Shaping a nanobody against a TonB C-terminal domain

The starting design is a nanobody that lays its CDR3 loop along a strand of its target, a TonB C-terminal domain-containing protein from an Oxalobacteraceae bacterium. All structures and outcomes here are computed predictions, and none has been checked by experiment.

Target sequence: MFGSVDQDIGVTMYIDSWRQKVERNGNMNYRPSAPDGAREDPVVTVSIRSDGSVEEIAIVRSSGLPEIDNAVRRIVGLYARYGAFPPDLARRYDVIEIRRIWRFDDKLRIREEMR

Starting nanobody: QVQLVESGGGLVQPGGSLRLSCAASGSNVSTTSMGWYRQAPGKQRELVAHIRIIGRTNYADSVKGRFTISRDNAKNTVYLQMNSLKPEDTAVYYCNEGTLVYGKDGNLIPVEYLSWGQGTQVTVSS

A model of the two together, with the target as the first chain:
Amino acid sequence: MFGSVDQDIGVTMYIDSWRQKVERNGNMNYRPSAPDGAREDPVVTVSIRSDGSVEEIAIVRSSGLPEIDNAVRRIVGLYARYGAFPPDLARRYDVIEIRRIWRFDDKLRIREEMR
Amino acid sequence: QVQLVESGGGLVQPGGSLRLSCAASGSNVSTTSMGWYRQAPGKQRELVAHIRIIGRTNYADSVKGRFTISRDNAKNTVYLQMNSLKPEDTAVYYCNEGTLVYGKDGNLIPVEYLSWGQGTQVTVSS
């Protein structure tokens, strides 16, 4: 398992589906009035259980602006549950951790870290 | 920039104990999943122990009951207490930061954003 950021296509597809939902919700419901300038894009881990419920939201790197960090929590919480894992995935996994950069420009964009 | 620095390795007799430390900088050990992996010569690197953001821990079957992972948020450090060491535990031990998928059978699969330390050698021999 070492070094395999995985190649399980079911996990990749679930994460992408989750990302699309979060971006839609953020773009429909978030109205940031962020000033231009040097602020950090927050790095966030959202842990999703196999039933689609959220196990944890961790701000790995704060934006430095409470408005932005609170928006992350609000946007994730717009769903009571995300989609349950499809049966194949649910048989194998209980929790998926999704760690992403949340970029709040003209709209919310969720991006992988460059590592 | 995340940096992970392992220490505490060494030569120890079978049945002995060692405590490994992983000092982190550039990240916060309380807000990320952390793990210890090991790699013996000629083998693939394997998960030894893992601590989730919520504090729940998982262990490889080969080390359950002998090894304990913990973290100290004030020192931004993750530990691996290794007791009852066996020659089979000989390896380079690596600290890791990243995300995992947790299997129903207790298997853990790395997903993304792995940061690795340089490793510390543990040698268990008579």

Numbering runs sequentially along each chain, without an antibody scheme. In CDR3, the backbones of Leu100 and Tyr102 hydrogen-bond to target Asp94, Val95 and Glu97, while binder Val101 rests against target Val11, Tyr93 and Ile96. Salt bridges join binder Glu97, Lys104 and Glu112 to target Arg99, Asp94 and Arg100, respectively. CDR2 sits by target Glu55 and Glu56, and CDR1 adds hydrogen bonds. Each round is compared with the parent sequence, the best design up to that point.

Round 1. What does I53Y, in CDR2, do to predicted affinity?

Result: It stays about the same. Binder Tyr53 keeps the isoleucine's contacts with target Thr45, Glu56 and Ala58 and adds hydrogen bonds to target Ser47 and Glu56. Binder Arg52 gains a salt bridge to target Glu97, but binder Tyr102 loses its hold on that residue, so gains and losses may cancel. The parent sequence stands.

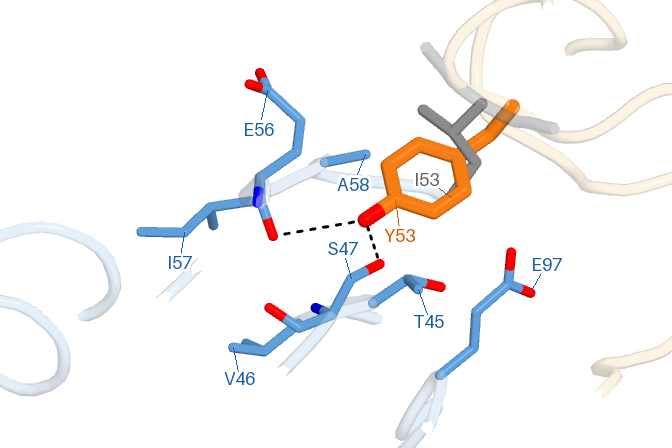
I53Y near target Thr45, Ser47, Glu56 and Glu97, with the old side chain gray, the new one orange and target residues blue. In every panel, a dashed line is a polar contact in that particular model; a bond that most other predictions lack is treated as absent in the text.

Round 2. How do the neighbouring CDR3 mutations Y113Q and L114Y fare together?

Result: Predicted affinity increases, and both are carried forward. Binder Leu114 has no steady partner, whereas Tyr114 lies against target Arg99 and Glu113. Position 113 only grazes the target before and after. Binder Thr32 and Ile109 also pick up target Val60 and Val5, respectively. The broader interface may explain the gain, but neither mutation can be credited alone.

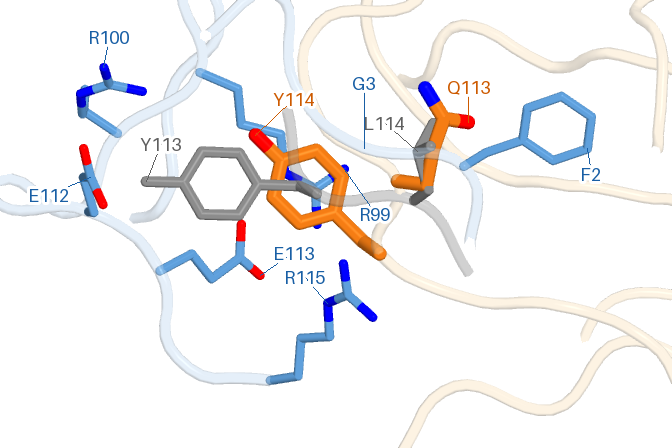
Y113Q and L114Y with target Phe2, Arg99, Glu113 and Arg115.

Round 3. What follows from T99F and K104L, both in CDR3?

Result: The pair is predicted to diminish binding and is dropped. Binder Thr99 sits against target Glu97 and Arg99, but the bulkier Phe99 merely brushes the former. Binder Leu104 cannot form the lysine's salt bridge to target Asp94, and the backbone hydrogen bond to target Arg92 goes too. Binder Leu100 also loses a hydrogen bond to target Glu97. Hydrophobic replacements seem poorly suited to this charged surface, though either mutation could be responsible.

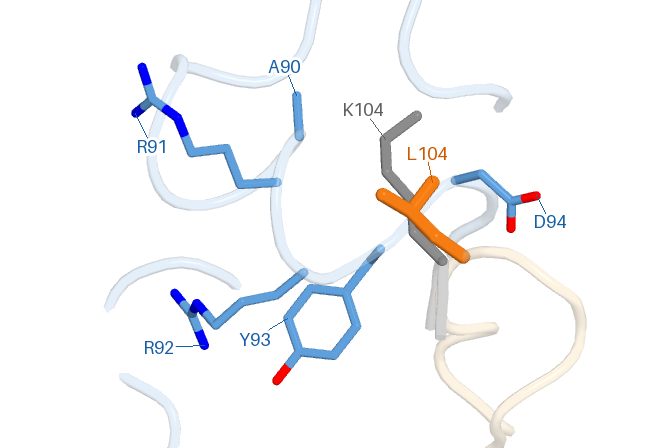
K104L beside target Arg91, Arg92 and Asp94.

Round 4. What happens when G103K gives a CDR3 glycine a long, charged side chain?

Result: The mutation is predicted to be harmless, but is not adopted. The glycine skims target Arg92, Tyr93 and Asp94, and the lysine settles against that tyrosine. There appears to be room for a side chain here, with little reward for this one.

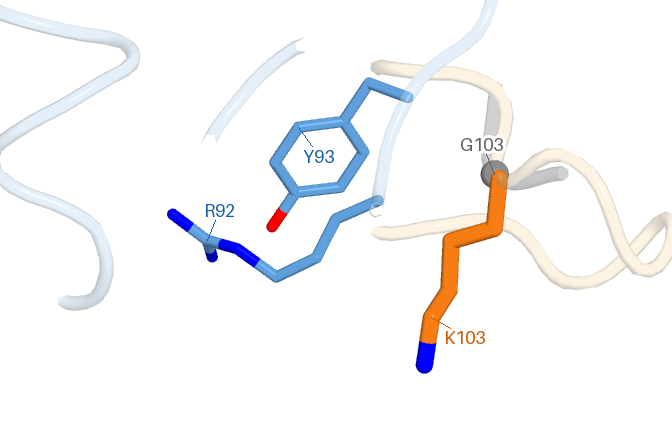
G103K with target Arg92 and Tyr93.

Round 5. How does R56S in CDR2 perform alongside V111L and Q113V in CDR3?

Result: Predicted affinity hardly moves, and the parent sequence remains. Binder position 56 has no lasting contact as either residue, and position 113 stays marginal. Binder Leu111 meets target Gln7 where the valine meets target Val5, plausibly an even trade.

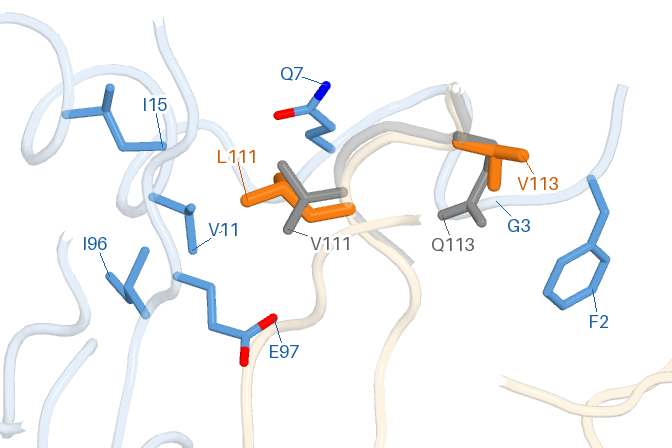
V111L and Q113V among target Phe2, Gln7 and Val11.

Round 6. What is the effect of Y114F, which removes a hydroxyl from CDR3?

Result: Predicted binding is essentially unchanged. Binder Phe114 contacts target Arg99 and Glu113 just as the tyrosine does, suggesting that the hydroxyl contributes little. The parent sequence keeps Tyr114.

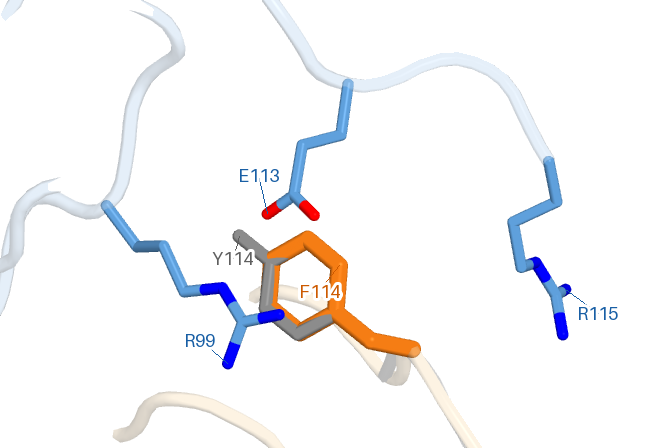
Y114F next to target Arg99, Glu113 and Arg115.

Round 7. How does the design respond when L100K puts a positive charge in CDR3?

Result: The mutation is predicted to boost binding and joins the parent sequence. Leucine and lysine make the same hydrogen bonds to target Glu97 through their backbones, and binder Thr32 loses touch with target Val60. No new salt bridge appears, so the contacts do not explain the improvement.

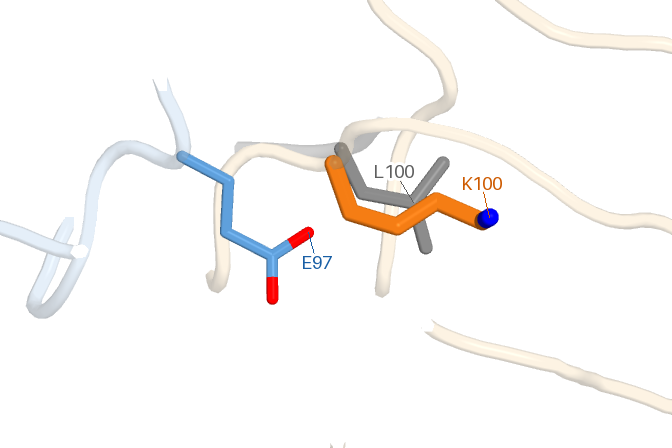
L100K with target Glu97.

Round 8. What comes of placing aromatic rings in CDR3 with V101W, P110F and V111Y?

Result: Predicted affinity decreases, so all three are discarded. Binder Trp101 reaches the same target residues as the valine: Val11, Tyr93 and Ile96. Binder Phe110 and Tyr111 make only glancing contacts near the target's N-terminus. The Glu112 residues of the two chains move apart, which should ease repulsion, yet the design is not rescued. Crowding, or losing the proline's restraint on the loop, may be the cost, but the mutations cannot be separated.

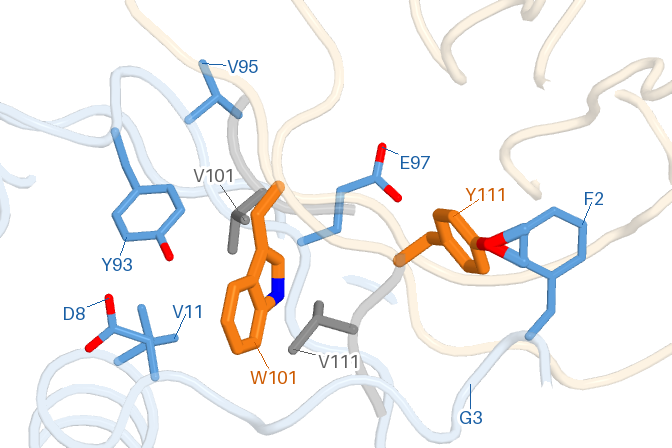
V101W and V111Y with target Phe2, Gly3, Val11 and Tyr93.

Round 9. What if K100F exchanges a CDR3 lysine for an aromatic residue?

Result: Predicted affinity increases greatly, and binder Phe100 is kept. Its backbone hydrogen bonds to target Glu97 match the lysine's, so again the contacts give no explanation. The ring might support the loop's bound shape, but that is conjecture. Hydrophobicity alone does not fit, since lysine outperforms leucine here.

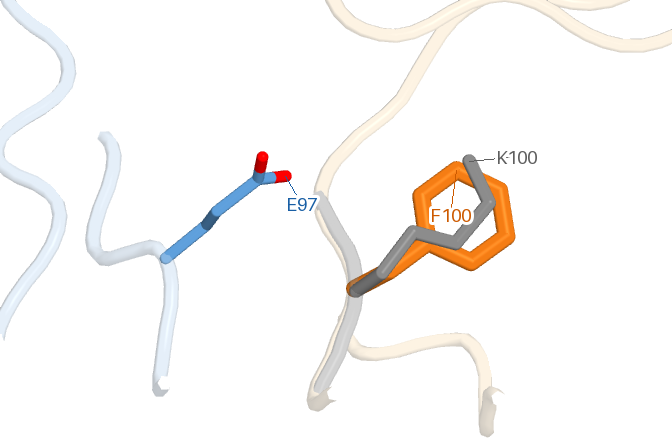
K100F with target Glu97.

Round 10. Where does T32N in CDR1, with D105G and V111L in CDR3, leave the design?

Result: Predicted binding is about level, and none is retained. Binder Asn32 preserves the threonine's hydrogen bond to target Arg99, and position 105 has no steady contact either way. Binder Leu111 and Lys104 gain contacts with target Val5 and Arg92, respectively, while binder Thr31 loses target Val60. These shifts may offset each other.

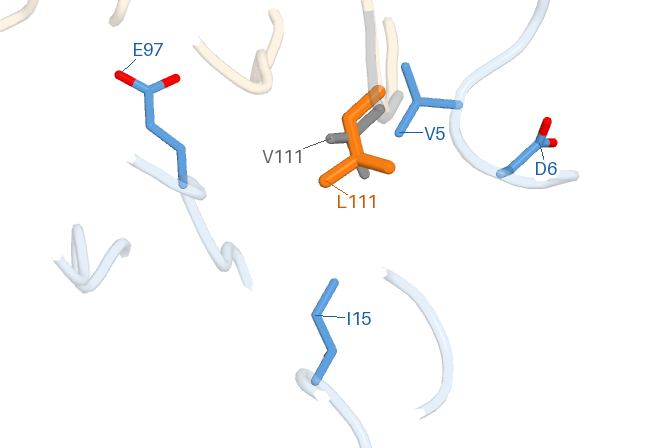
V111L near target Val5, Asp6, Ile15 and Glu97.

Round 11. What does V111L do on its own?

Result: It is predicted to be neutral, so the valine stays. Binder Val111 lightly touches target Val5, Asp6 and Glu97, while the longer leucine leans on target Val11. Its partners vary between rounds, which suggests that it has no well-defined pocket.

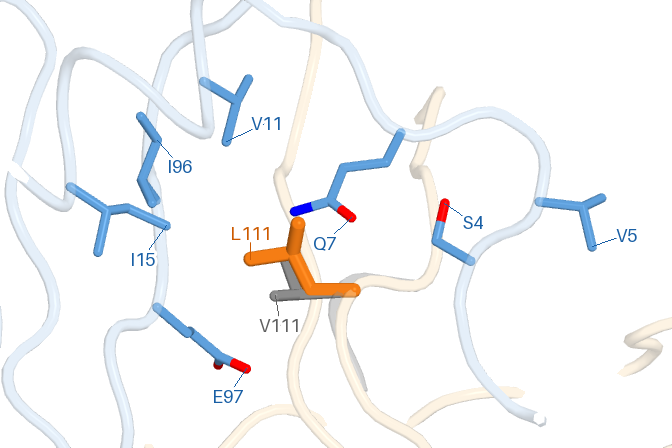
V111L with target Val5, Gln7, Val11 and Ile15.

Round 12. How does Y114I, a swap from a ring to a branched side chain in CDR3, turn out?

Result: Predicted affinity holds roughly steady, and the parent sequence is unchanged. Binder Ile114 gives up target Arg99 and Glu113 and only grazes target Met1 and Phe2, while framework Trp116 gains contact with that phenylalanine. Either this compensates or the ring matters less than round 2 might suggest.

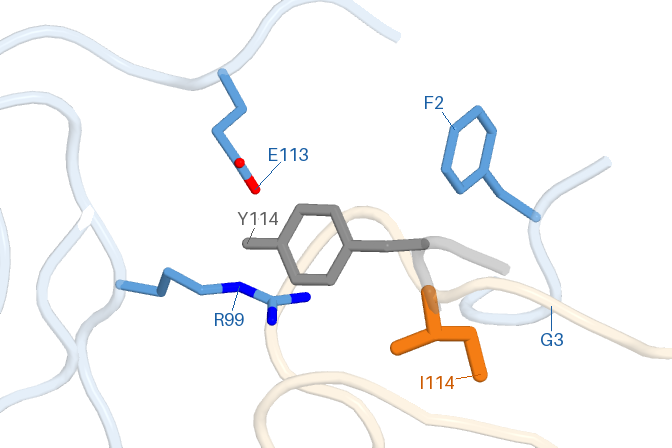
Y114I among target Phe2, Arg99 and Glu113.

Round 13. What happens with T32N and V111L when binder Asp105 is left in place?

Result: The pair is predicted to be harmless without being helpful, and is set aside. Binder Asn32 again bonds to target Arg99, binder Lys104 gains target Arg92, and binder Thr31 loses target Val60. Binder Leu111 makes only faint contacts. The likeness to round 10 suggests that D105G matters little there.

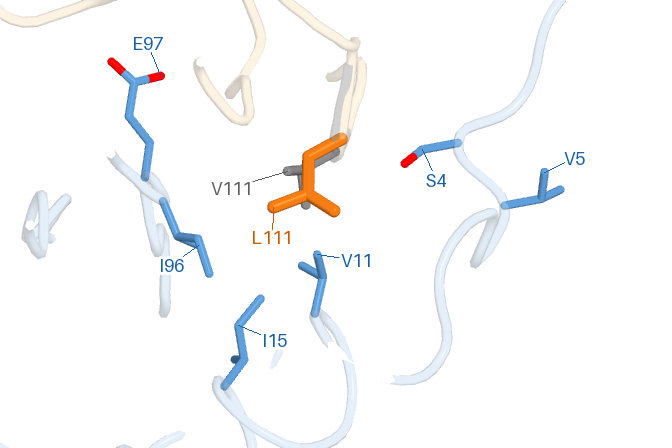
V111L beside target Ser4, Val5, Val11 and Ile15.

Round 14. What is the outcome of T31R in CDR1 with L108P and V111L in CDR3?

Result: The combination is predicted to be helpful and becomes the parent sequence. Binder Arg31 touches target Ile59 and Val60 more loosely than the threonine does, and position 108 has no steady contact before or after. Binder Leu111 nestles against target Val5 and Asp6, binder Val101 shifts from target Val11 to Val5, and binder Lys104 gains contact with target Arg92 and a hydrogen bond to the backbone of target Ala90. Since V111L alone is neutral, the gain probably needs at least one of the others. Proline may stiffen the loop, or arginine may favor nearby target Glu56, but neither is isolated.

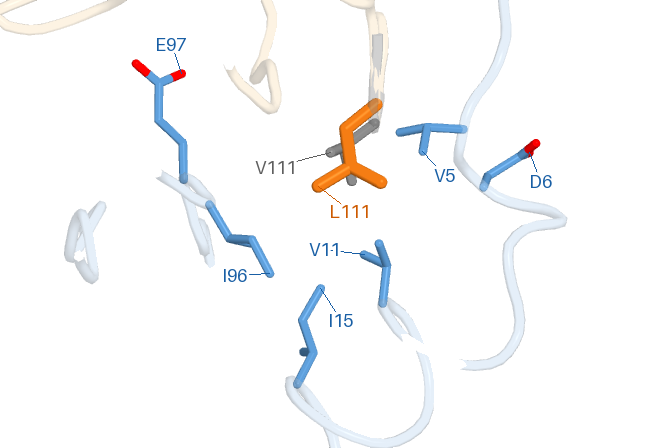
V111L with target Val5, Asp6 and Val11.

Round 15. What does I54L, which moves a side-chain branch in CDR2, change?

Result: Predicted affinity is much the same, and the isoleucine stays. Contact shifts from target Glu55 to Glu56, and framework Tyr37 picks up target Phe2. These similarly sized residues seem interchangeable here.

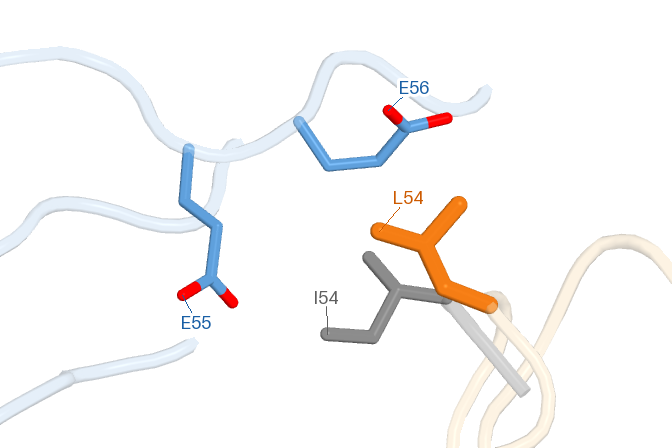
I54L next to target Glu55 and Glu56.

The best design is that of round 14, which differs from the start by T31R, L100F, L108P, V111L, Y113Q and L114Y. It is predicted to bind far better than the starting nanobody, and its interface is modelled with confidence.

Final nanobody: QVQLVESGGGLVQPGGSLRLSCAASGSNVSRTSMGWYRQAPGKQRELVAHIRIIGRTNYADSVKGRFTISRDNAKNTVYLQMNSLKPEDTAVYYCNEGTFVYGKDGNPIPLEQYSWGQGTQVTVSS

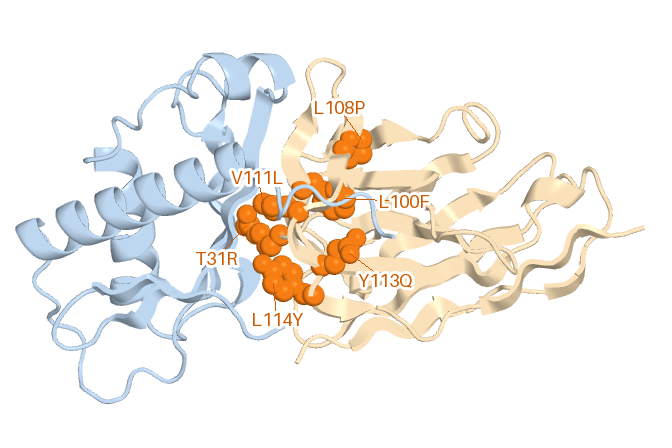
The whole final complex, with the target pale blue, the binder pale orange and side chains that differ from the start as orange spheres.

The predictions favor a binder whose CDR3 backbone, at positions 100 and 102, pairs with the target strand from Asp94 to Glu97. Phenylalanine is the best residue tried at position 100, although its contacts do not reveal why. Complementary charges surround this pairing: binder Arg52 and Lys104 face target Glu55 and Asp94, and binder Glu97 and Glu112 face target Arg99 and Arg100. Aliphatic side chains at binder positions 101, 109 and 111 cover the patch around target Val5 and Tyr93.

Binder positions 32, 53, 54, 103 and 114 tolerate some variety, and extra contacts do not by themselves raise predicted affinity. What the predictions disfavor, each as a combination, is replacing the binder's small Thr99 and charged Lys104 with hydrophobic residues, and loading positions 101, 110 and 111 with aromatic rings.